Target, a polymer-forming cytoskeletal protein from an Acidobacteriota bacterium: METTAAIGPSILIKGTLIANEPLTIAGRVDGTVEIKGHALTLAAGGRLTARVTAETIIIDGQVNGSLTADVRIVVRATATIEGDLLAPAISVAEGATLNGKIETMAERASLFPVAVFDAASSAA

Starting design, a 66-residue minibinder: SNSYVELELVITFSDKNGKKVDEKTLYADANDEEAIIRMYREALKIAAEAEKKYPDIGIEIDITEN

Predicted starting complex, target first:
């Protein structure tokens, strides 16, 4: 009977929110959000003014701040984002509004010694 | 040393005009991740029940250290 945790549209959270389970936000969060090892979904009516970290971040609503994902960020058509995105993979749907920087961790990962990867993989 | 740190979660309820009508406070040891998550889930349960019962209610949750 228990379902994924959700923050309803009438709810405003201020401060640092920490969770270790999937979370869907339809309300507002102002501050910091840390979802350890799970996905954060911001519903179309939701608003984040926050620094957000999660394994996967899925945005349908409005964001002002920064998003950092361990795996990927998915920006859907209804999303409006002002700020910076950092993840190994980032997709942005047609219709979304994004004003800010997009950086991938794959580019940052390439700053580590390449010789270690060549020795391990023998990349032909 | 006395490095005890506590998270304080305050749920503020307001009417349709923004007037505060109630407040609830929950606590968790900042070093006990399971307790923090339980505090958060309890707060969201309280908020969800209030939202369902009072359609025009405003709910603010403030989470701070100390």
């Amino acid at each position: 009977m228990e379902t994924t945790a959700a923050i309803g549209p009438s709810i405003l959270i201020k401060g640092t929110l920490i969770a270790n389970e999937p979370l869907t936000i339809a309300g507002r969060v102002d501050g910091t959000v840390e979802i350890k090892g799970h996905a954060l979904t911001l519903a179309a009516g939701g608003r984040l003014t926050a620094r957000v970290t999660a394994e996967t971040i899925i945005i349908d609503g409005q964001v002002n701040g920064s998003l950092t994902a361990d795996v990927r960020i998915v920006v859907r058509a209804t999303a409006t984002i002002e700020g910076d995105l950092l993840a190994p993979a980032i997709s942005v749907a047609e219709g979304a509004t994004l004003n800010g920087k997009i950086e991938t961790m794959a580019e940052r990962a390439s700053l580590f010694p390449v010789a270690v990867f060549d020795a391990a993989s023998s990349a032909a | 040393s006395n490095s005890y740190v506590e998270l304080e979660l305050v749920i503020t309820f307001s009417d349709k005009n923004g007037k505060k009508v109630d407040e609830k406070t929950l606590y968790a040891d900042a070093n006990d991740e399971e307790a923090i998550i339980r505090m958060y889930r309890e707060a969201l349960k309280i908020a969800a029940e209030a939202e369902k019962k009072y359609p025009d209610i405003g709910i603010e949750i403030d989470i701070t250290e100390n």

The site centres on a strand edge of the target, from Ser10 to Lys14, and the hydrophobic side chains beside it: Ile7, Ile11, Ile13 and Leu17. Binder strand 3 pairs with that edge through backbone hydrogen bonds. Binder helix 1 lies across the hydrophobic surface, reaching the target's Gly8 and Ser10 at one end and its Asn20, Glu21 and Lys36 toward the other. Every structure and binding outcome here comes from computation, with nothing measured by experiment.

Trial 1 changes binder Glu51 to Thr and Ile61 to Gln. With these in place, the target is predicted to be engaged far worse than by the starting design, which remains the current lead. Glu51, on helix 1, hydrogen-bonds to target Ser10, while Ile61, on strand 3, rests against target Ile11 and Ile13. The variant has no reliable bound structure. A shorter reach toward the loop and a polar amide among isoleucines are both plausible causes.

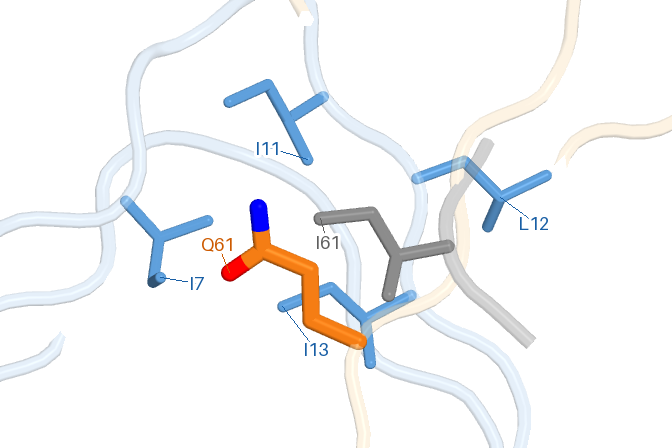
Binder Ile61 to Gln, with the old side chain in gray, the new one in orange, and target Ile7, Ile11, Leu12 and Ile13 in blue. The close-ups each come from a single predicted structure, whose polar contacts are dashed; the description keeps to bonds found in a majority of the models.

Trial 2 takes binder Ala47 to Gly and Glu51 to Thr. The modelled outcome for engagement of the target is a large loss. The Ala47 methyl group sits against target Ile11, and glycine both removes it and tends to loosen a helix. Threonine again is probably too short to reproduce the hydrogen bonds to target Ser10, although the variant cannot be placed well enough to check.

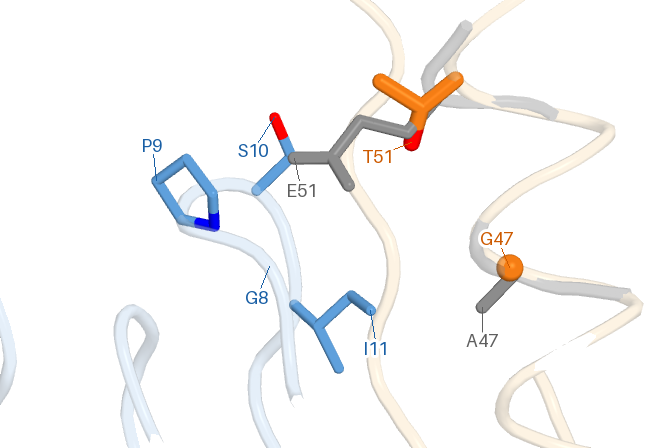
Binder Glu51 to Thr and Ala47 to Gly, overlaid on the earlier pose beside target Gly8, Pro9, Ser10 and Ile11.

Trial 3 substitutes binder Leu44 to Asn and Ile63 to Leu. Predicted affinity for this variant goes down sharply. Leu44 extends from helix 1 to target Ile7, a hydrophobic contact that asparagine suits poorly. Ile63 bonds to target Lys14 through its backbone, which leucine could also do. That makes Asn44 the likelier cause, but the two are not tested separately.

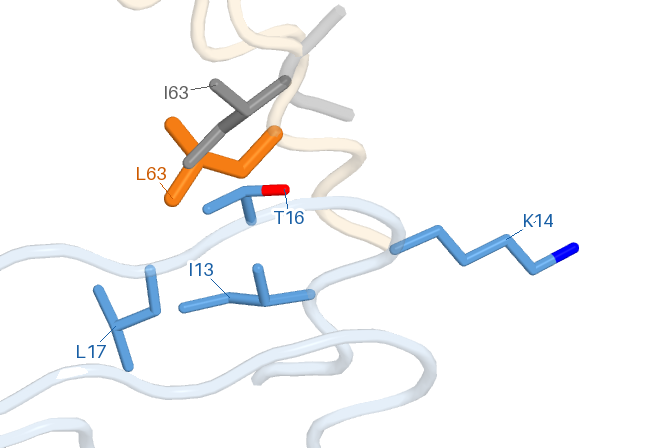
Binder Ile63 to Leu, near target Ile13, Lys14, Thr16 and Leu17.

Trial 4 makes two changes to the binder: Ile36 to Glu and Gly58 to His. The computed outcome for binding is an improvement. Position 36, on helix 1, only grazes target Ile18 before and after, and position 58, on strand 3, does the same with target Ser10. The contacts therefore do not explain the gain. Glutamate may suit a partly exposed helical position, and replacing glycine may steady the strand. Both substitutions enter the current lead.

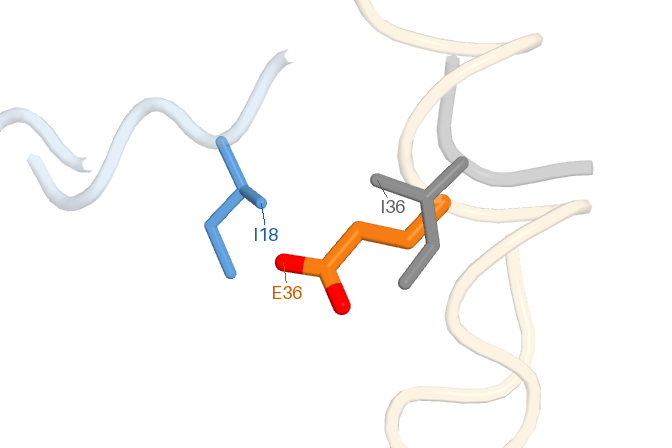
Binder Ile36 to Glu, beside target Ile18.

Trial 5 changes binder Glu51 to Trp and His58 to Arg. With this pair, the target is expected to be engaged much less well than by the current lead. Glu51 fits against target Gly8 and Ser10, where a bulky indole could not accept hydrogen bonds as the carboxylate does. His58 has only a marginal contact with target Ser10 to lose. No dependable complex emerges to show where either new side chain goes.

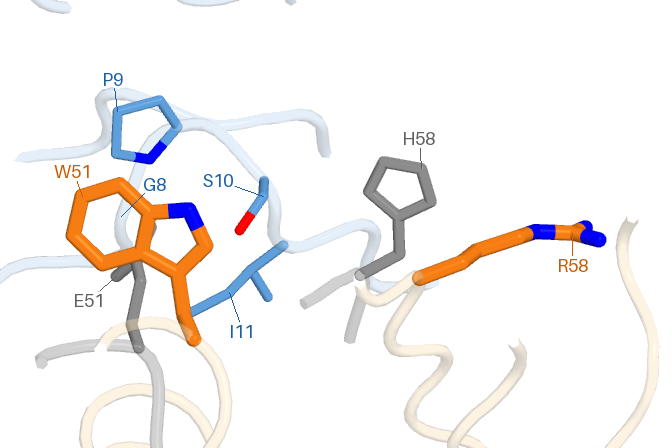
Binder Glu51 to Trp and His58 to Arg, with target Gly8, Pro9, Ser10 and Ile11.

Trial 6 takes binder Ile37 to Thr and Leu44 to Glu. The result for predicted engagement is a heavy loss. Both belong to the contact face of helix 1, with Ile37 against target Ile18 and Asn20, and Leu44 against target Ile7. The variant's placement is uncertain. Threonine offers less nonpolar surface, and glutamate would bring a charge to a hydrophobic patch, where shedding water is probably costly.

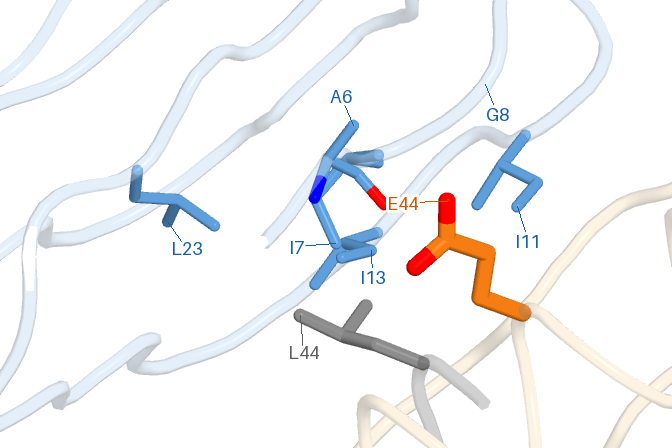
Binder Leu44 to Glu, among target Ile7, Ile11, Ile13 and Leu23.

Trial 7 substitutes binder Ile59 to Asn and Ile61 to His. Predicted affinity falls steeply. In the current lead, these isoleucines pair with the backbone of target Ser10, Leu12 and Lys14, while their side chains meet target Ile11 and Ile13. Polar replacements keep the same backbone groups, yet no clear binding mode survives. This suggests that the pairing needs support from hydrophobic, strand-favoring side chains.

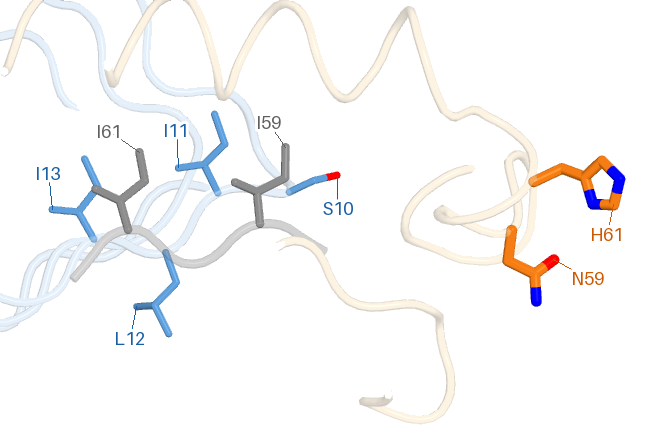
Binder Ile59 to Asn and Ile61 to His, superimposed on the earlier pose along target Ser10, Ile11, Leu12 and Ile13.

Trial 8 alters binder helix 1: Ala48 to Met and Glu51 to Met. Modelled binding shows a large decline. Ala48 has no consistent contact with the target, and the variant gives no trustworthy structure in which to look for a new one. Methionine at 51 has roughly the length of glutamate but lacks its oxygens, so lost hydrogen bonding to target Ser10 is a reasonable explanation. Added bulk at 48 may also contribute.

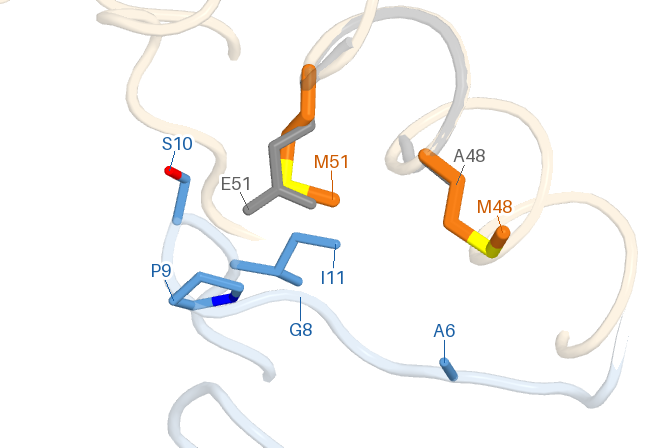
Binder Ala48 to Met and Glu51 to Met, overlaid on the earlier pose near target Ala6, Gly8, Ser10 and Ile11.

Trial 9 changes binder Arg41 to Asn and Asp62 to Glu. With both present, the target is predicted to be engaged far more weakly than by the current lead. Arg41, on helix 1, hydrogen-bonds to target Asn20 and forms a salt bridge with target Glu21, whereas Asp62, on strand 3, only brushes target Lys14. The new contacts cannot be resolved, but a short, neutral asparagine cannot keep the salt bridge, which may account for the loss.

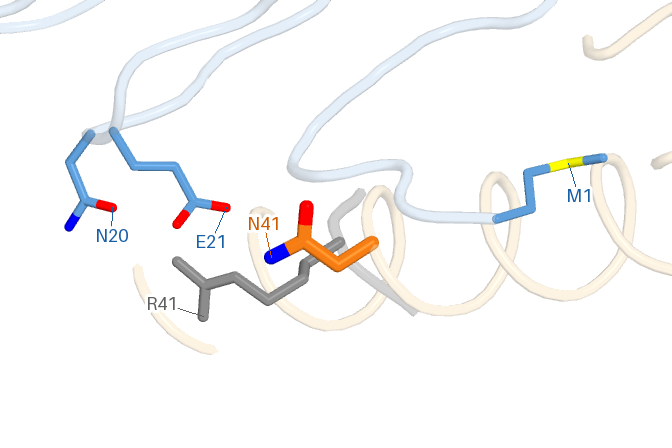
Binder Arg41 to Asn, with target Met1, Asn20 and Glu21.

Trial 10 takes binder Leu26 to Phe and Asp62 to Glu. The computed outcome for engagement is an improvement. Position 26, on strand 2, makes no lasting target contact with either side chain, and Glu62 brushes target Lys14 just as aspartate does. Elsewhere, a close approach of like charges between binder Glu33 and target Glu34 disappears, so the benefit may be indirect. Both substitutions join the current lead. Because Glu62 is tolerated here, Asn41 becomes the stronger suspect in trial 9.

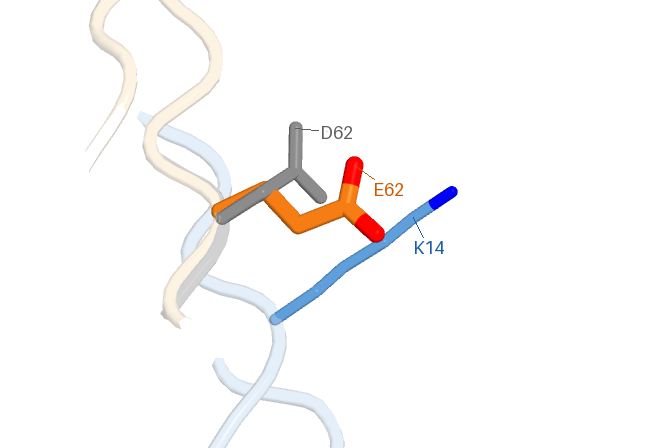
Binder Asp62 to Glu, beside target Lys14.

Trial 11 substitutes binder Glu51 to Gln and Ile57 to Arg. Predicted affinity for the variant drops a long way. Glutamine keeps the shape of glutamate but is a weaker hydrogen-bond acceptor, which could matter at target Ser10. Ile57, in a binder loop, lightly touches the same serine, and arginine might disturb that loop. With the complex poorly defined, a need for negative charge at 51 is only a possibility.

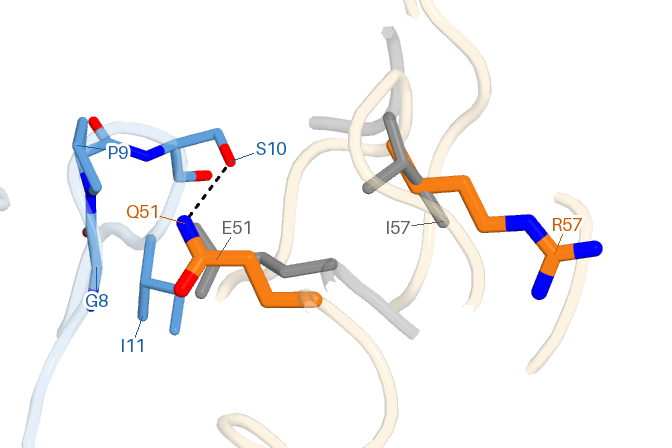
Binder Glu51 to Gln and Ile57 to Arg, near target Gly8, Pro9, Ser10 and Ile11.

Trial 12 brings two changes to the binder: Glu33 to Asp and Glu51 to Tyr. The expected effect on binding is a severe decline. These glutamates hold opposite ends of the helix 1 contact, at target Lys36 and Ser10 respectively. Aspartate keeps the charge but may fall short of the salt bridge to that lysine, and a tyrosine ring may crowd the serine's loop. The variant settles into no convincing position.

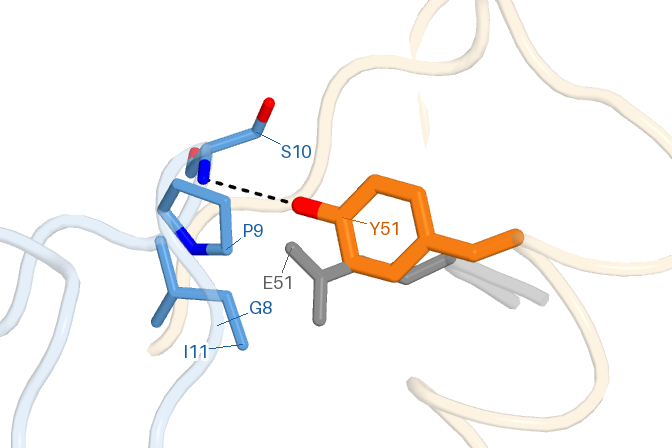
Binder Glu51 to Tyr, facing target Gly8, Pro9, Ser10 and Ile11.

Trial 13 changes binder Glu36 to Tyr and Ile61 to Tyr. With the two tyrosines, modelled engagement is far poorer than for the current lead. Glu36 only skims target Thr16 and Ile18, while Ile61 nestles against target Ile11 and Ile13 within the paired strands. A large ring with a hydroxyl plausibly fits badly in that second setting, though there is no reliable structure to confirm it.

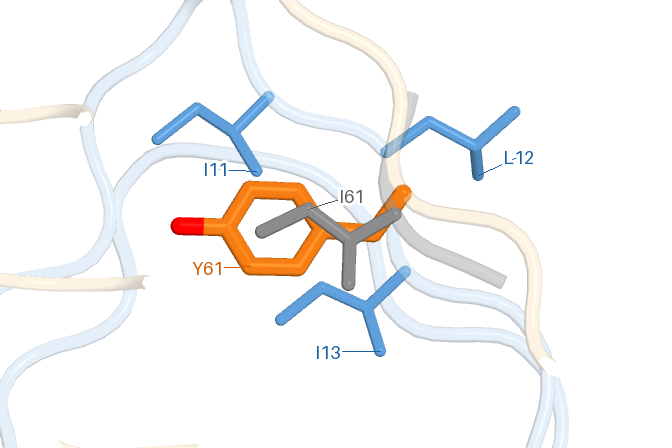
Binder Ile61 to Tyr, against target Ile11, Leu12 and Ile13.

Trial 14 takes binder Ser14 to Arg and Tyr40 to Ile. The predicted outcome for engagement is a large improvement. Tyr40, on helix 1, lies against target Thr16 and Leu17 and hydrogen-bonds to the threonine's backbone. Ile40 gives up that bond and contacts target Leu17 and Ile18, suggesting that a compact aliphatic group suits this patch. Binder position 14, on strand 1, has no persistent target contact before or after, but an indirect contribution cannot be excluded. The gain comes even though binder Glu33 again approaches target Glu34. Both substitutions are carried into the current lead.

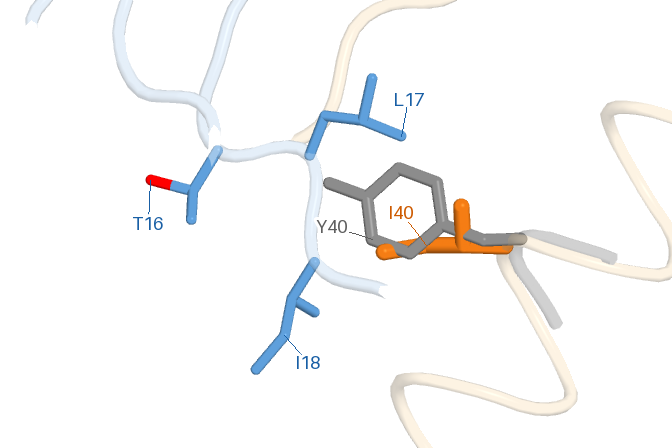
Binder Tyr40 to Ile, with target Thr16, Leu17 and Ile18.

Trial 15 substitutes binder Glu51 to Ile and Ile59 to Trp. Predicted affinity goes down greatly. Both original residues touch target Ile11 and hydrogen-bond with target Ser10, Ile59 doing so through its backbone. Isoleucine at 51 has no polar group to offer, and tryptophan at 59 may wedge the strands apart. The variant's bound arrangement is left undetermined.

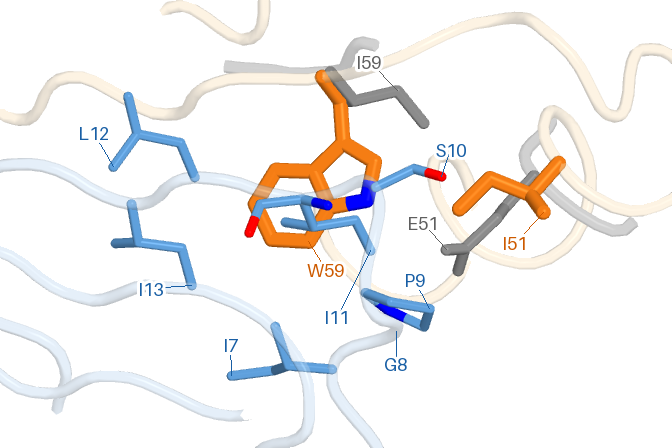
Binder Glu51 to Ile and Ile59 to Trp, superimposed on the earlier pose along target Ile7 through Ile13.

Trial 16 changes the binder at two places: Ala47 to Ile and His58 to Asp. The computed outcome for binding is a steep decline. Ile47 still meets target Ile11, while Asp58 loses the faint contact that histidine has with target Ser10. That serine also loses its packing against binder Glu51 and its hydrogen bonds to the backbones of binder Ile57 and Ile59. Extra bulk at 47 may lever this end of the interface open, or aspartate, a poor strand former, may fray it.

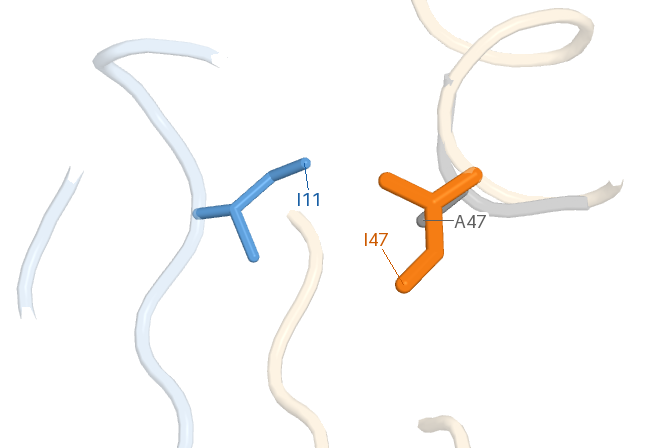
Binder Ala47 to Ile, beside target Ile11.

Trial 17 changes binder Ile37 to Leu and Glu51 to Val. With these in place, the target is predicted to be engaged much worse than by the current lead. Leu37 keeps the contacts with target Ile18 and Asn20 and adds target Ala19, and binder Glu33 no longer sits close to target Glu34. Val51, however, scarcely reaches target Ser10, losing the hydrogen bonds there and the packing against target Gly8 and Ile11. The contacts point to position 51 as the probable cause.

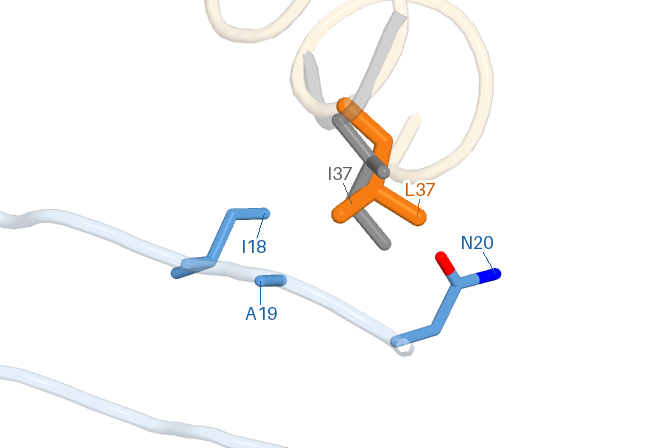
Binder Ile37 to Leu, with target Ile18, Ala19 and Asn20.

Trial 18 takes binder His58 to Asp and Ile59 to Phe. The modelled outcome for engagement is a large loss. His58 lies at the fringe of target Ser10, while Ile59 pairs with target Ser10 and Leu12 and leans on target Ile11. The variant cannot be positioned with any certainty. Asp58 is shared with trial 16 and an aromatic ring at 59 with trial 15, so either could be unsettling the strand.

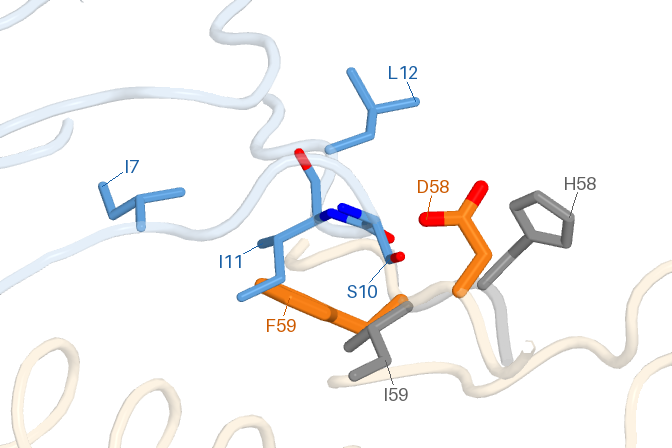
Binder His58 to Asp and Ile59 to Phe, overlaid on the earlier pose near target Ile7, Ser10, Ile11 and Leu12.

The best design overall is the lead from trial 14, predicted to bind far better than the start. It carries Ser14 to Arg, Leu26 to Phe, Ile36 to Glu, Tyr40 to Ile, Gly58 to His and Asp62 to Glu.

Final design: SNSYVELELVITFRDKNGKKVDEKTFYADANDEEAEIRMIREALKIAAEAEKKYPDIHIEIEITEN

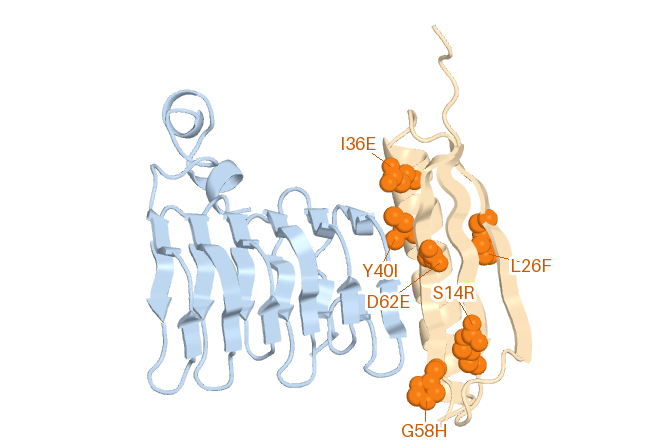
The whole final complex, with the target in pale blue, the binder in pale orange and the side chains that differ from the start as orange spheres.

Since substitutions always come in pairs, preferences at single positions are inferences. The predictions favor a binder strand that pairs with target Ser10, Leu12 and Lys14 through the backbones of binder positions 59, 61 and 63. Isoleucines at 59 and 61 cover target Ile11 and Ile13, and binder Glu60 adds a salt bridge to target Lys14. On the binder helix they favor an aliphatic face: Ile37 and Ile40 around target Leu17 and Ile18, Leu44 at target Ile7, and a small Ala47 at target Ile11. Charged binder residues border that face, with Glu51 hydrogen-bonding to target Ser10, Arg41 pairing with target Glu21, and Glu33 with target Lys36.

The predictions disfavor every tested replacement of binder Glu51, polar or aromatic residues at 59 and 61, polar residues at 44, glycine or isoleucine at 47, asparagine at 41 and aspartate at 58. They favor keeping the strand pairing and its hydrophobic support intact, with a compact nonpolar side chain at 40 and other variation confined to the rim or to positions away from the interface.